Q: The target is a DUF3077 domain-containing protein from Pseudomonadaceae, with the sequence MANADDTTPPTPRPAGPRFIPLATTSQHSYFAPDAALFLRADAPDEALYDAAEDRMSAALDMLAVLERVDQDDAAIPNVFLICRALLLLISDAQSLYQAEHDRRRRRA

The starting minibinder is MKKLIKKLKKLAKKLTPDNIDIKIFIEILKIIVELAKNPAAPDEVRSILKEIANILKEKRKKQ

Predicted starting complex, target first:
């Protein structure tokens, strides 16, 4: 009985981009297969840091605006709706800073 | 860093879904911003972010 495996050696496949779940509380689960947000595994460290800085900068700008809201202002309920967006930005920034730091530790 | 984490935990205890003081919430976020840039205690920061997100989620359910 002939075995066809001898005629079909394993072909190395080019590695496509690998993706790592982003450990952010902005998603319900960051364990595969349940994660929806991922980092590209080979993204440059500077790209991770820049993405974190952009999100943090936007969050800080929004916090500065919210800090000026008078607590007696009729717009206070809308402020809590905006705070959901702030949490998403801060959570994602935190995970990106952490991912950049952890990658540097593994290479050191 | 230990001082900031203690302050964060103390402030987070004051938040409930029925009574969210916006000034306390903003102070918590400012501390989280400082801690997020320093990866010394990432699990504690992530845990508090999850707790705050749950408080806001519960507030929406009651409305």
């Amino acid at each position: 009985m002939a075995n066809a495996d001898d005629t079909t050696p394993p072909t190395p496949r080019p590695a496509g981009p690998r993706f790592i779940p982003l450990a952010t509380t902005s998603q319900h689960s960051y364990f595969a297969p349940d994660a929806a947000l991922f980092l590209r595994a080979d993204a440059p460290d500077e790209a991770l840091y820049d993405a974190a800085e952009d999100r943090m900068s936007a969050a800080l700008d929004m916090l500065a605006v919210l800090e000026r809201v008078d607590q007696d202002d009729a717009a206070i309920p809308n402020v809590f709706l905006i705070c959901r967006a702030l949490l998403l930005l801060i959570s994602d920034a935190q995970s990106l800073y952490q991912a950049e730091h952890d990658r540097r530790r593994r290479r050191a | 860093m230990k001082k900031l984490i203690k302050k964060l935990k103390k402030l987070a205890k004051k938040l409930t879904p029925d009574n969210i003081d916006i000034k306390i919430f903003i102070e918590i976020l400012k501390i989280i911003v400082e801690l997020a840039k320093n990866p010394a205690a990432p699990d504690e920061v992530r845990s508090i972010l999850k707790e705050i997100a749950n408080i806001l989620k519960e507030k929406r359910k009651k409305q």

A: All structures and binding outcomes here are computed, not measured.

Q: The first mutant changes the binder's L to W at position 29, where leucine rests against target L63, L86 and I90. What is the expected outcome?

A: Binding is likely far weaker than for the starting design, which remains the template for further substitutions. No reliable complex emerges. Tryptophan is probably too bulky for this hydrophobic patch.

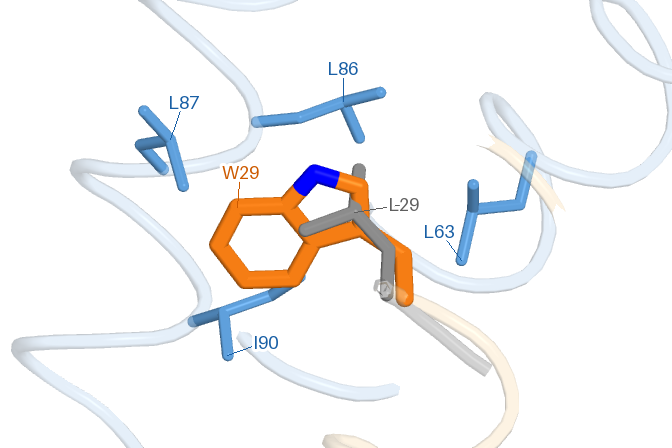
L to W at position 29, overlaid on the earlier pose, with the old side chain gray, the new one orange and target L63, L86, L87 and I90 blue. Only one of the repeated predictions is pictured each time, with dashes for its possible hydrogen bonds; a bond that most other predictions lack is treated as absent in the text.

Q: Next come A to L at position 36, K to I at 50 and A to R at 53. A36 contacts target Q94, while K50 and A53 only graze target T25 and L87, respectively. Is binding lost?

A: Yes, predicted binding declines. The mutant's placement is uncertain, and no single substitution can be blamed.

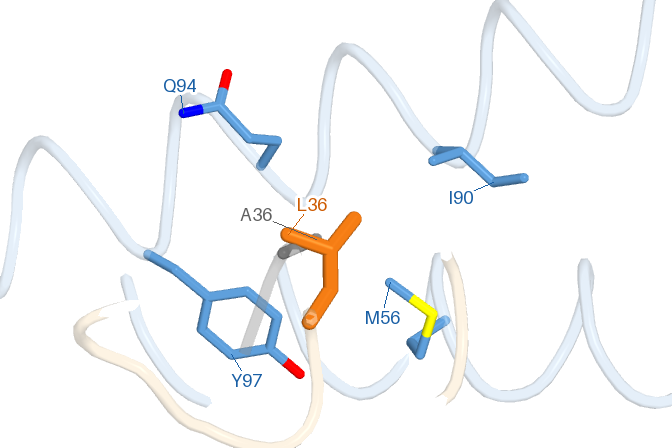
A to L at position 36, with target M56, I90, Q94 and Y97.

Q: How does L to P at position 29, the leucine beside target L63, L86 and I90, alter recognition?

A: Modelled recognition worsens sharply, with no dependable binding arrangement. Proline lacks a backbone amide hydrogen and probably distorts the binder's second helix, besides giving up leucine's reach.

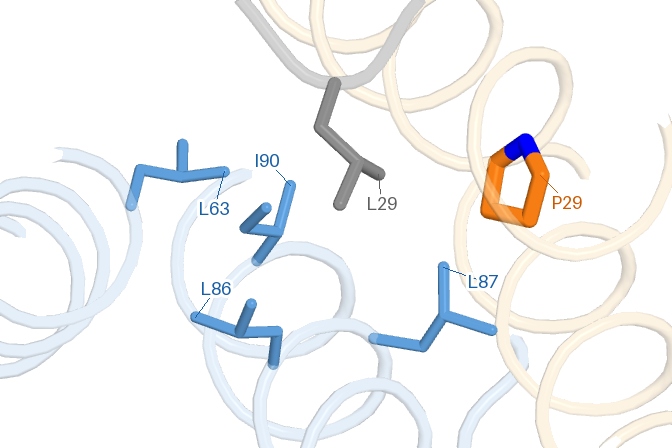
L to P at position 29, overlaid on the earlier pose, with target L63, L86, L87 and I90.

Q: The binder's D21 sits in a loop without consistently touching the target. Does D to E at position 21 gain or lose affinity?

A: It is predicted to lose a great deal, and its docking is unresolved. The contacts don't explain this. Aspartate may help cap the following helix, a job the longer glutamate does less well.

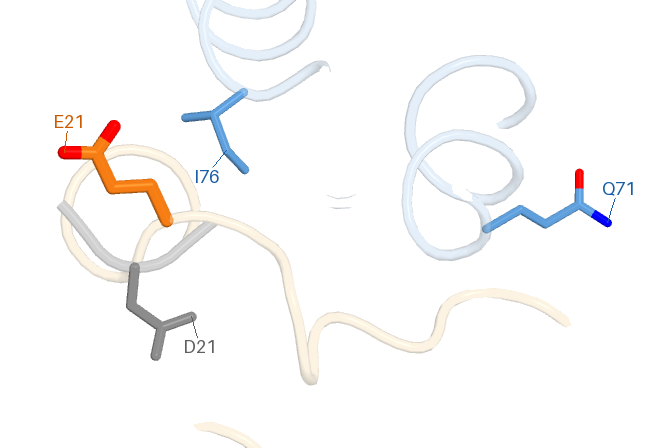
D to E at position 21, with target Q71 and I76.

Q: What is expected from F to K at position 25, where the second helix meets target C83?

A: Binding is likely impaired relative to the template, and no convincing complex forms. A charged side chain is probably unwelcome against this nonpolar surface.

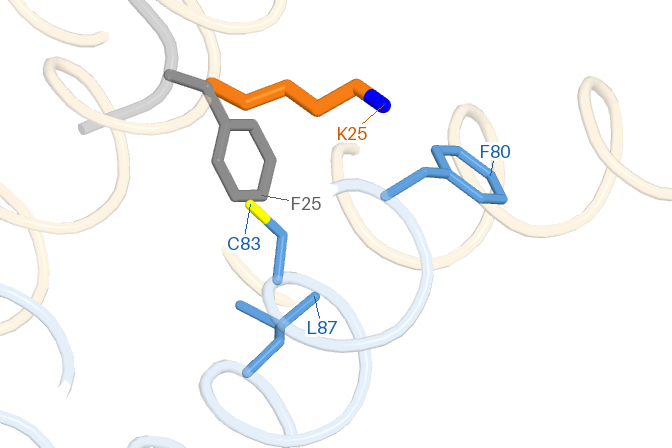
F to K at position 25, with target F80, C83 and L87.

Q: Take V to D at position 33, K to I at 37 and L to F at 49. V33 touches target M56, L60 and I90, K37 touches target Y97, and L49 touches target S91. Is binding lost?

A: Yes, predicted binding falls steeply, leaving no trustworthy pose. Burying aspartate among hydrophobic residues is a plausible cause, but the three effects cannot be separated.

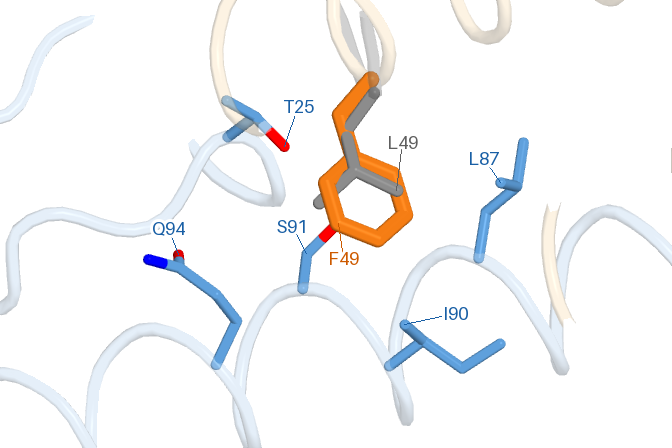
L to F at position 49, overlaid on the earlier pose, with target T25, L87, I90, S91 and Q94.

Q: The binder's K30 lies against target E67 and forms a salt bridge with it. How does K to A at position 30 alter recognition?

A: Recognition worsens in the prediction, and the binder's position becomes unclear. Alanine has neither the charge nor the length to pair with E67, which suggests that pairing matters.

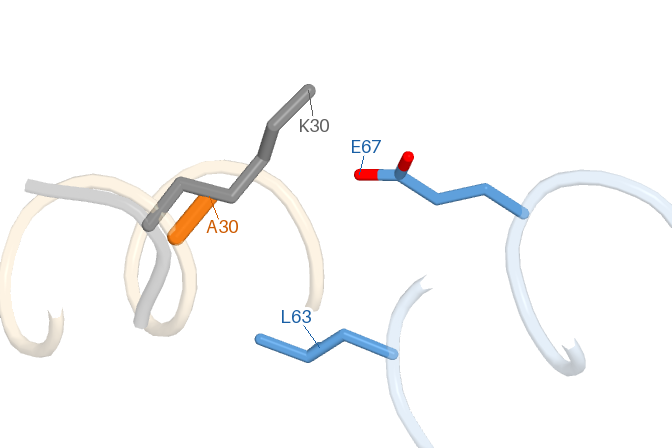
K to A at position 30, with target L63 and E67.

Q: Now combine K to E at position 23, A to V at 36 and L to I at 49. K23 has no regular partner, A36 meets target Q94, and L49 meets target S91. Is affinity gained or lost?

A: Neither; predicted affinity is roughly conserved, so the template stays. E23 reaches target Q71, and V36 touches target M56, I90, Q94 and Y97. I49 only skims its neighbours, while binder K37, P42 and I52 lose contact with target Y97, Q98 and L87, respectively. Gains and losses may cancel.

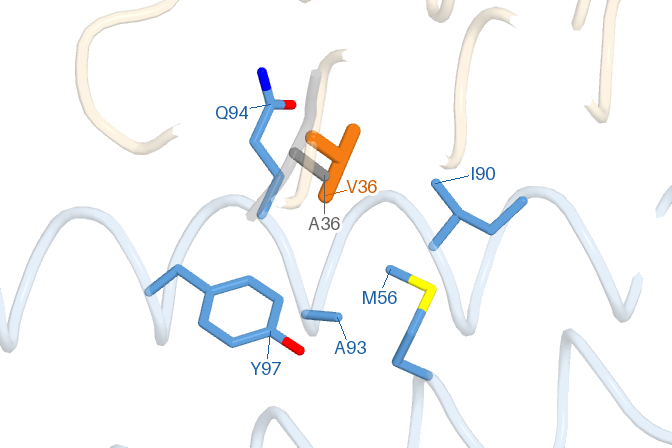
A to V at position 36, with target M56, I90, A93, Q94 and Y97.

Q: In the binder's third helix, R46 hydrogen-bonds to the backbone of target A23 and leans on target T25. What is expected from R to I at position 46?

A: Binding is likely impaired, with no well-defined complex. Isoleucine's side chain cannot donate a hydrogen bond, so an anchor to this target loop is probably gone.

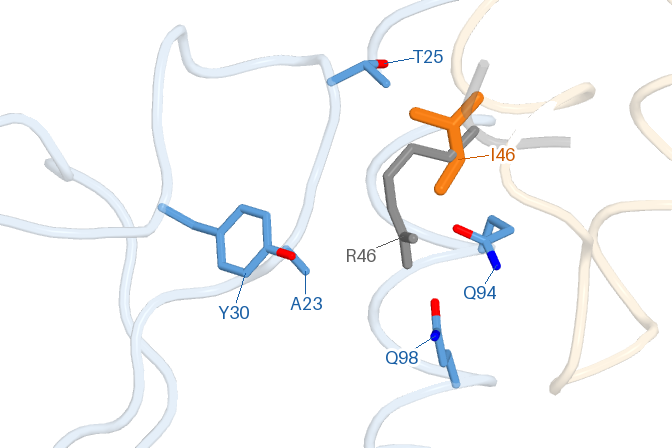
R to I at position 46, with target A23, T25, Y30, Q94 and Q98.

Q: Is binding lost with F to N at position 25, replacing the ring next to target C83?

A: Yes, computed binding drops heavily, and the binder finds no credible placement. As with lysine, polarity seems ill suited here, and asparagine is also a poor helix former.

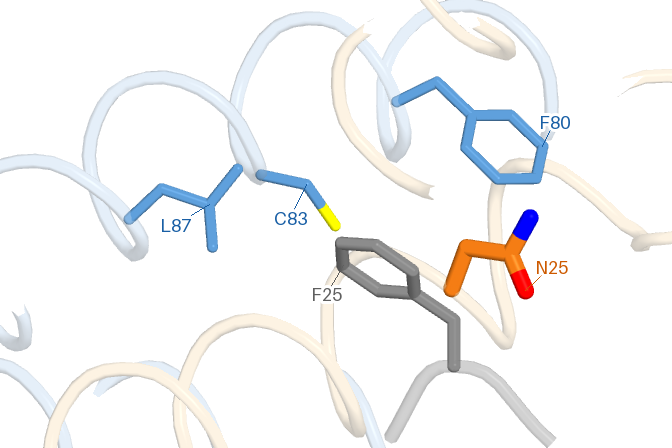
F to N at position 25, overlaid on the earlier pose, with target F80, C83 and L87.

Q: How does L to R at position 49, the leucine against target S91, alter recognition?

A: Predicted recognition is essentially unchanged, and the template is kept. R49 hydrogen-bonds to target S91 and Q94, so this partly polar site appears to accommodate it. Other contacts shift both ways: binder I22 gains target I76, for example, while binder I52 loses target L87.

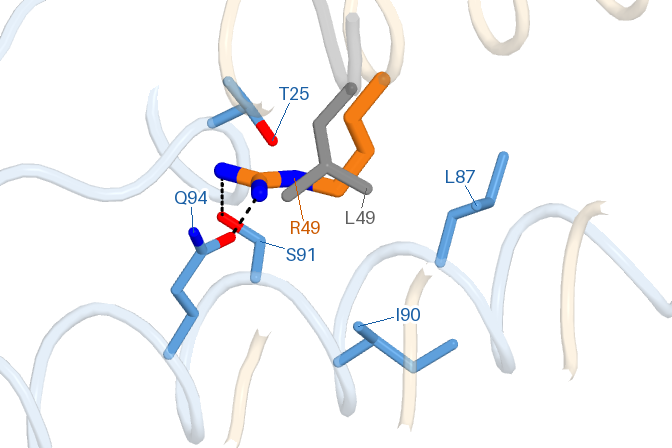
L to R at position 49, with target T25, L87, I90, S91 and Q94.

Q: Does Y in place of K at position 23, which has no lasting target contact, gain or lose affinity?

A: Neither; expected affinity is about the same, and the substitution is not kept. Y23 lies against target Q71 and hydrogen-bonds to its backbone, while binder L29 loses target L86. A hydrogen bond at the exposed rim may add little, since water competes for it.

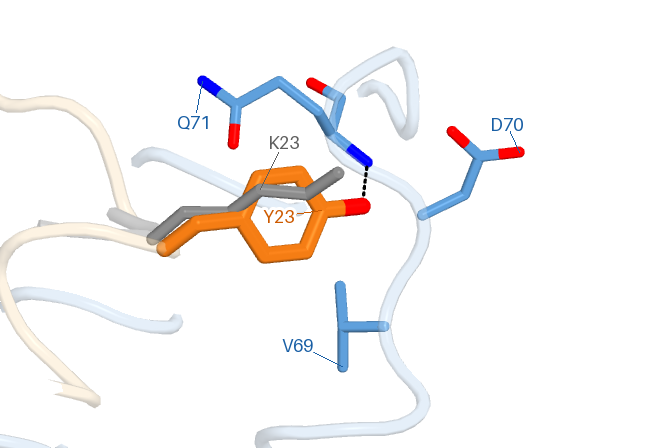
K to Y at position 23, with target V69, D70 and Q71.

Q: What is expected from L to I at position 49 alone, again replacing the leucine that meets target S91?

A: Binding is likely much improved, and this mutant becomes the template. I49 still touches S91. The binder's P42 backbone gains a hydrogen bond to target Q94 and its R46 settles against target A23, though its I52 loses target L87. Isoleucine's different branching may reseat the helix, but the contacts only partly explain so large a gain. The earlier triple mutant containing it showed none, so accompanying substitutions can apparently mask the benefit.

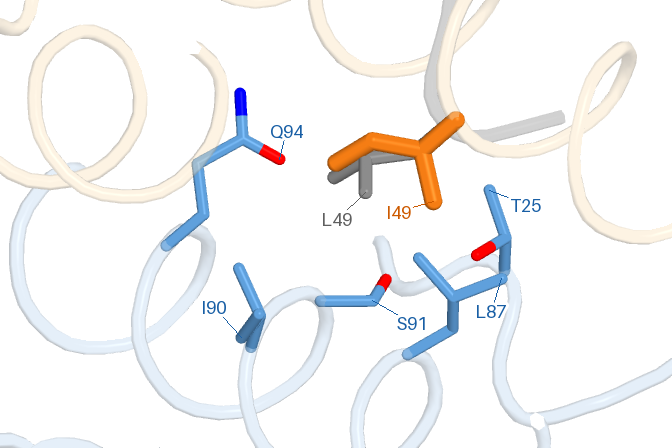
L to I at position 49, with target T25, L87, I90, S91 and Q94.

Q: In this template, F25 touches target F80 and C83. Is binding lost with F to L at position 25?

A: No, predicted binding strengthens, and L25 is carried forward. It keeps both contacts, while binder L29 gains target C83, I52 regains target L87, and V45 loses target Q94. Unlike lysine and asparagine, leucine preserves the nonpolar surface, and its smaller size may let the helices sit closer.

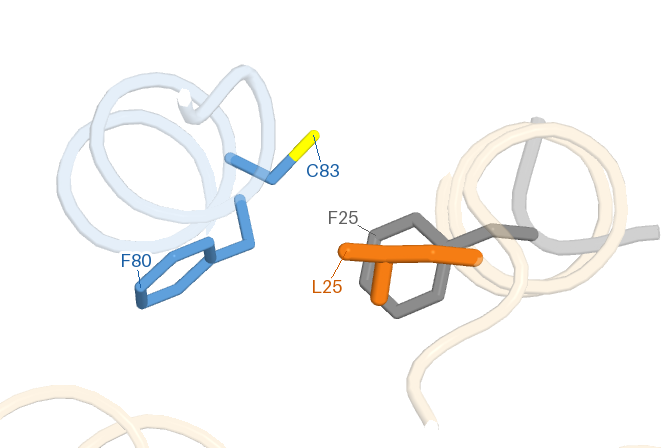
F to L at position 25, with target F80 and C83.

Q: Consider V to I at position 33, K to D at 57 and K to N at 59. V33 contacts target M56, L60 and I90, K57 brushes target R84, and K59 rests on target F80. How does recognition change?

A: Modelled recognition improves, and all three join the template. I33 and N59 keep their predecessors' partners. D57 forms a salt bridge with R84, binder A53 now touches that arginine, and binder R60 no longer holds a like charge near it. Better charge matching and fuller hydrophobic packing may both help, though no substitution is isolated.

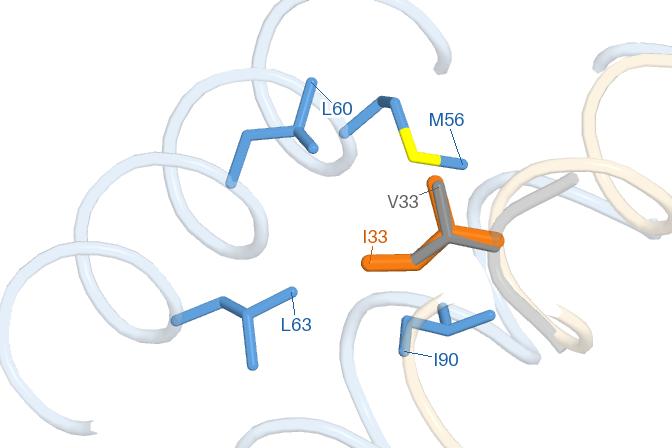
V to I at position 33, with target M56, L60, L63 and I90.

Q: The binder's K23 now touches target Q71. Does K to D at position 23 gain or lose affinity?

A: Neither; predicted affinity holds about level, so lysine stays. D23 hydrogen-bonds to Q71. As with tyrosine, this peripheral position seems tolerant of different chemistry.

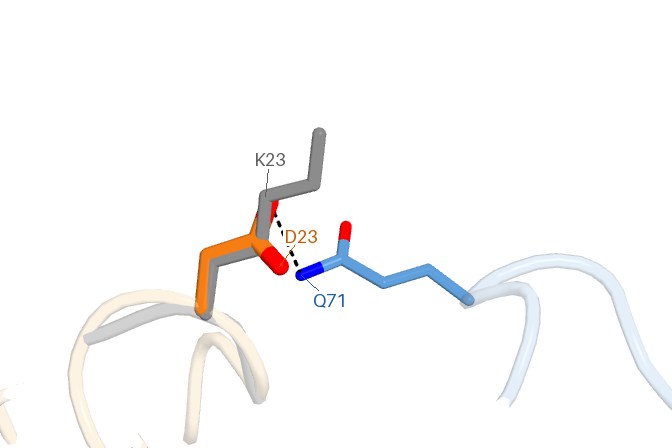
K to D at position 23, with target Q71.

Q: The binder's loop residue P42 has no stable contact in the current template. What is expected from P to E at position 42?

A: Binding is likely comparable, and the template stands. E42 touches target Q98, and its backbone hydrogen-bonds to target Q94. Binder K37 trades target M56 for a salt bridge with target E53, and binder A36 leaves Q94; both gain backbone hydrogen bonds to Q98. The new polar links may merely offset the lost packing.

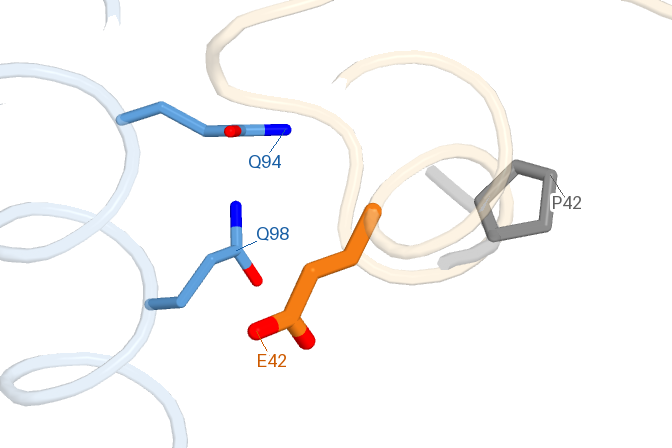
P to E at position 42, with target Q94 and Q98.

Q: Which design comes out best overall?

A: The one carrying L25, I33, I49, D57 and N59, which has a confidently modelled interface and is predicted to bind far better than the start: MKKLIKKLKKLAKKLTPDNIDIKILIEILKIIIELAKNPAAPDEVRSIIKEIANILDENRKKQ

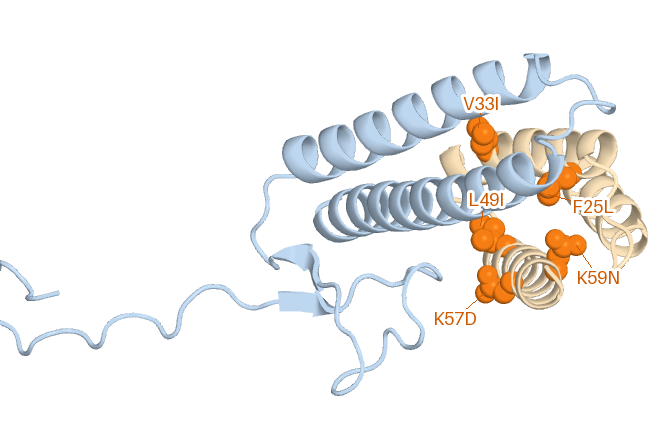
The whole final complex, target pale blue and binder pale orange, with side chains that differ from the start as orange spheres.

Q: What does this target want from a binder?

A: The predictions favor medium-sized aliphatic side chains against its hydrophobic helical surface. These are leucine at binder position 25 against target F80 and C83, leucine at 29 against target L63, C83 and L87, and isoleucine at 49 against target L87. Isoleucine at 33 also fits, against target M56, L60 and I90.

Around that core they favor complementary polar partners: lysine at 30 for target E67, arginine at 46 for the target's A23 backbone and Q98, and probably aspartate at 57 for target R84. Positions 23 and 42 are tolerant, but extra hydrogen bonds there bring no clear predicted gain.

They disfavor tryptophan or proline at 29, polar residues at 25, possibly charge at 33, and stripping the polar groups from 30 or 46. Aspartate at 21 is best kept, even though it makes no steady contact with the target.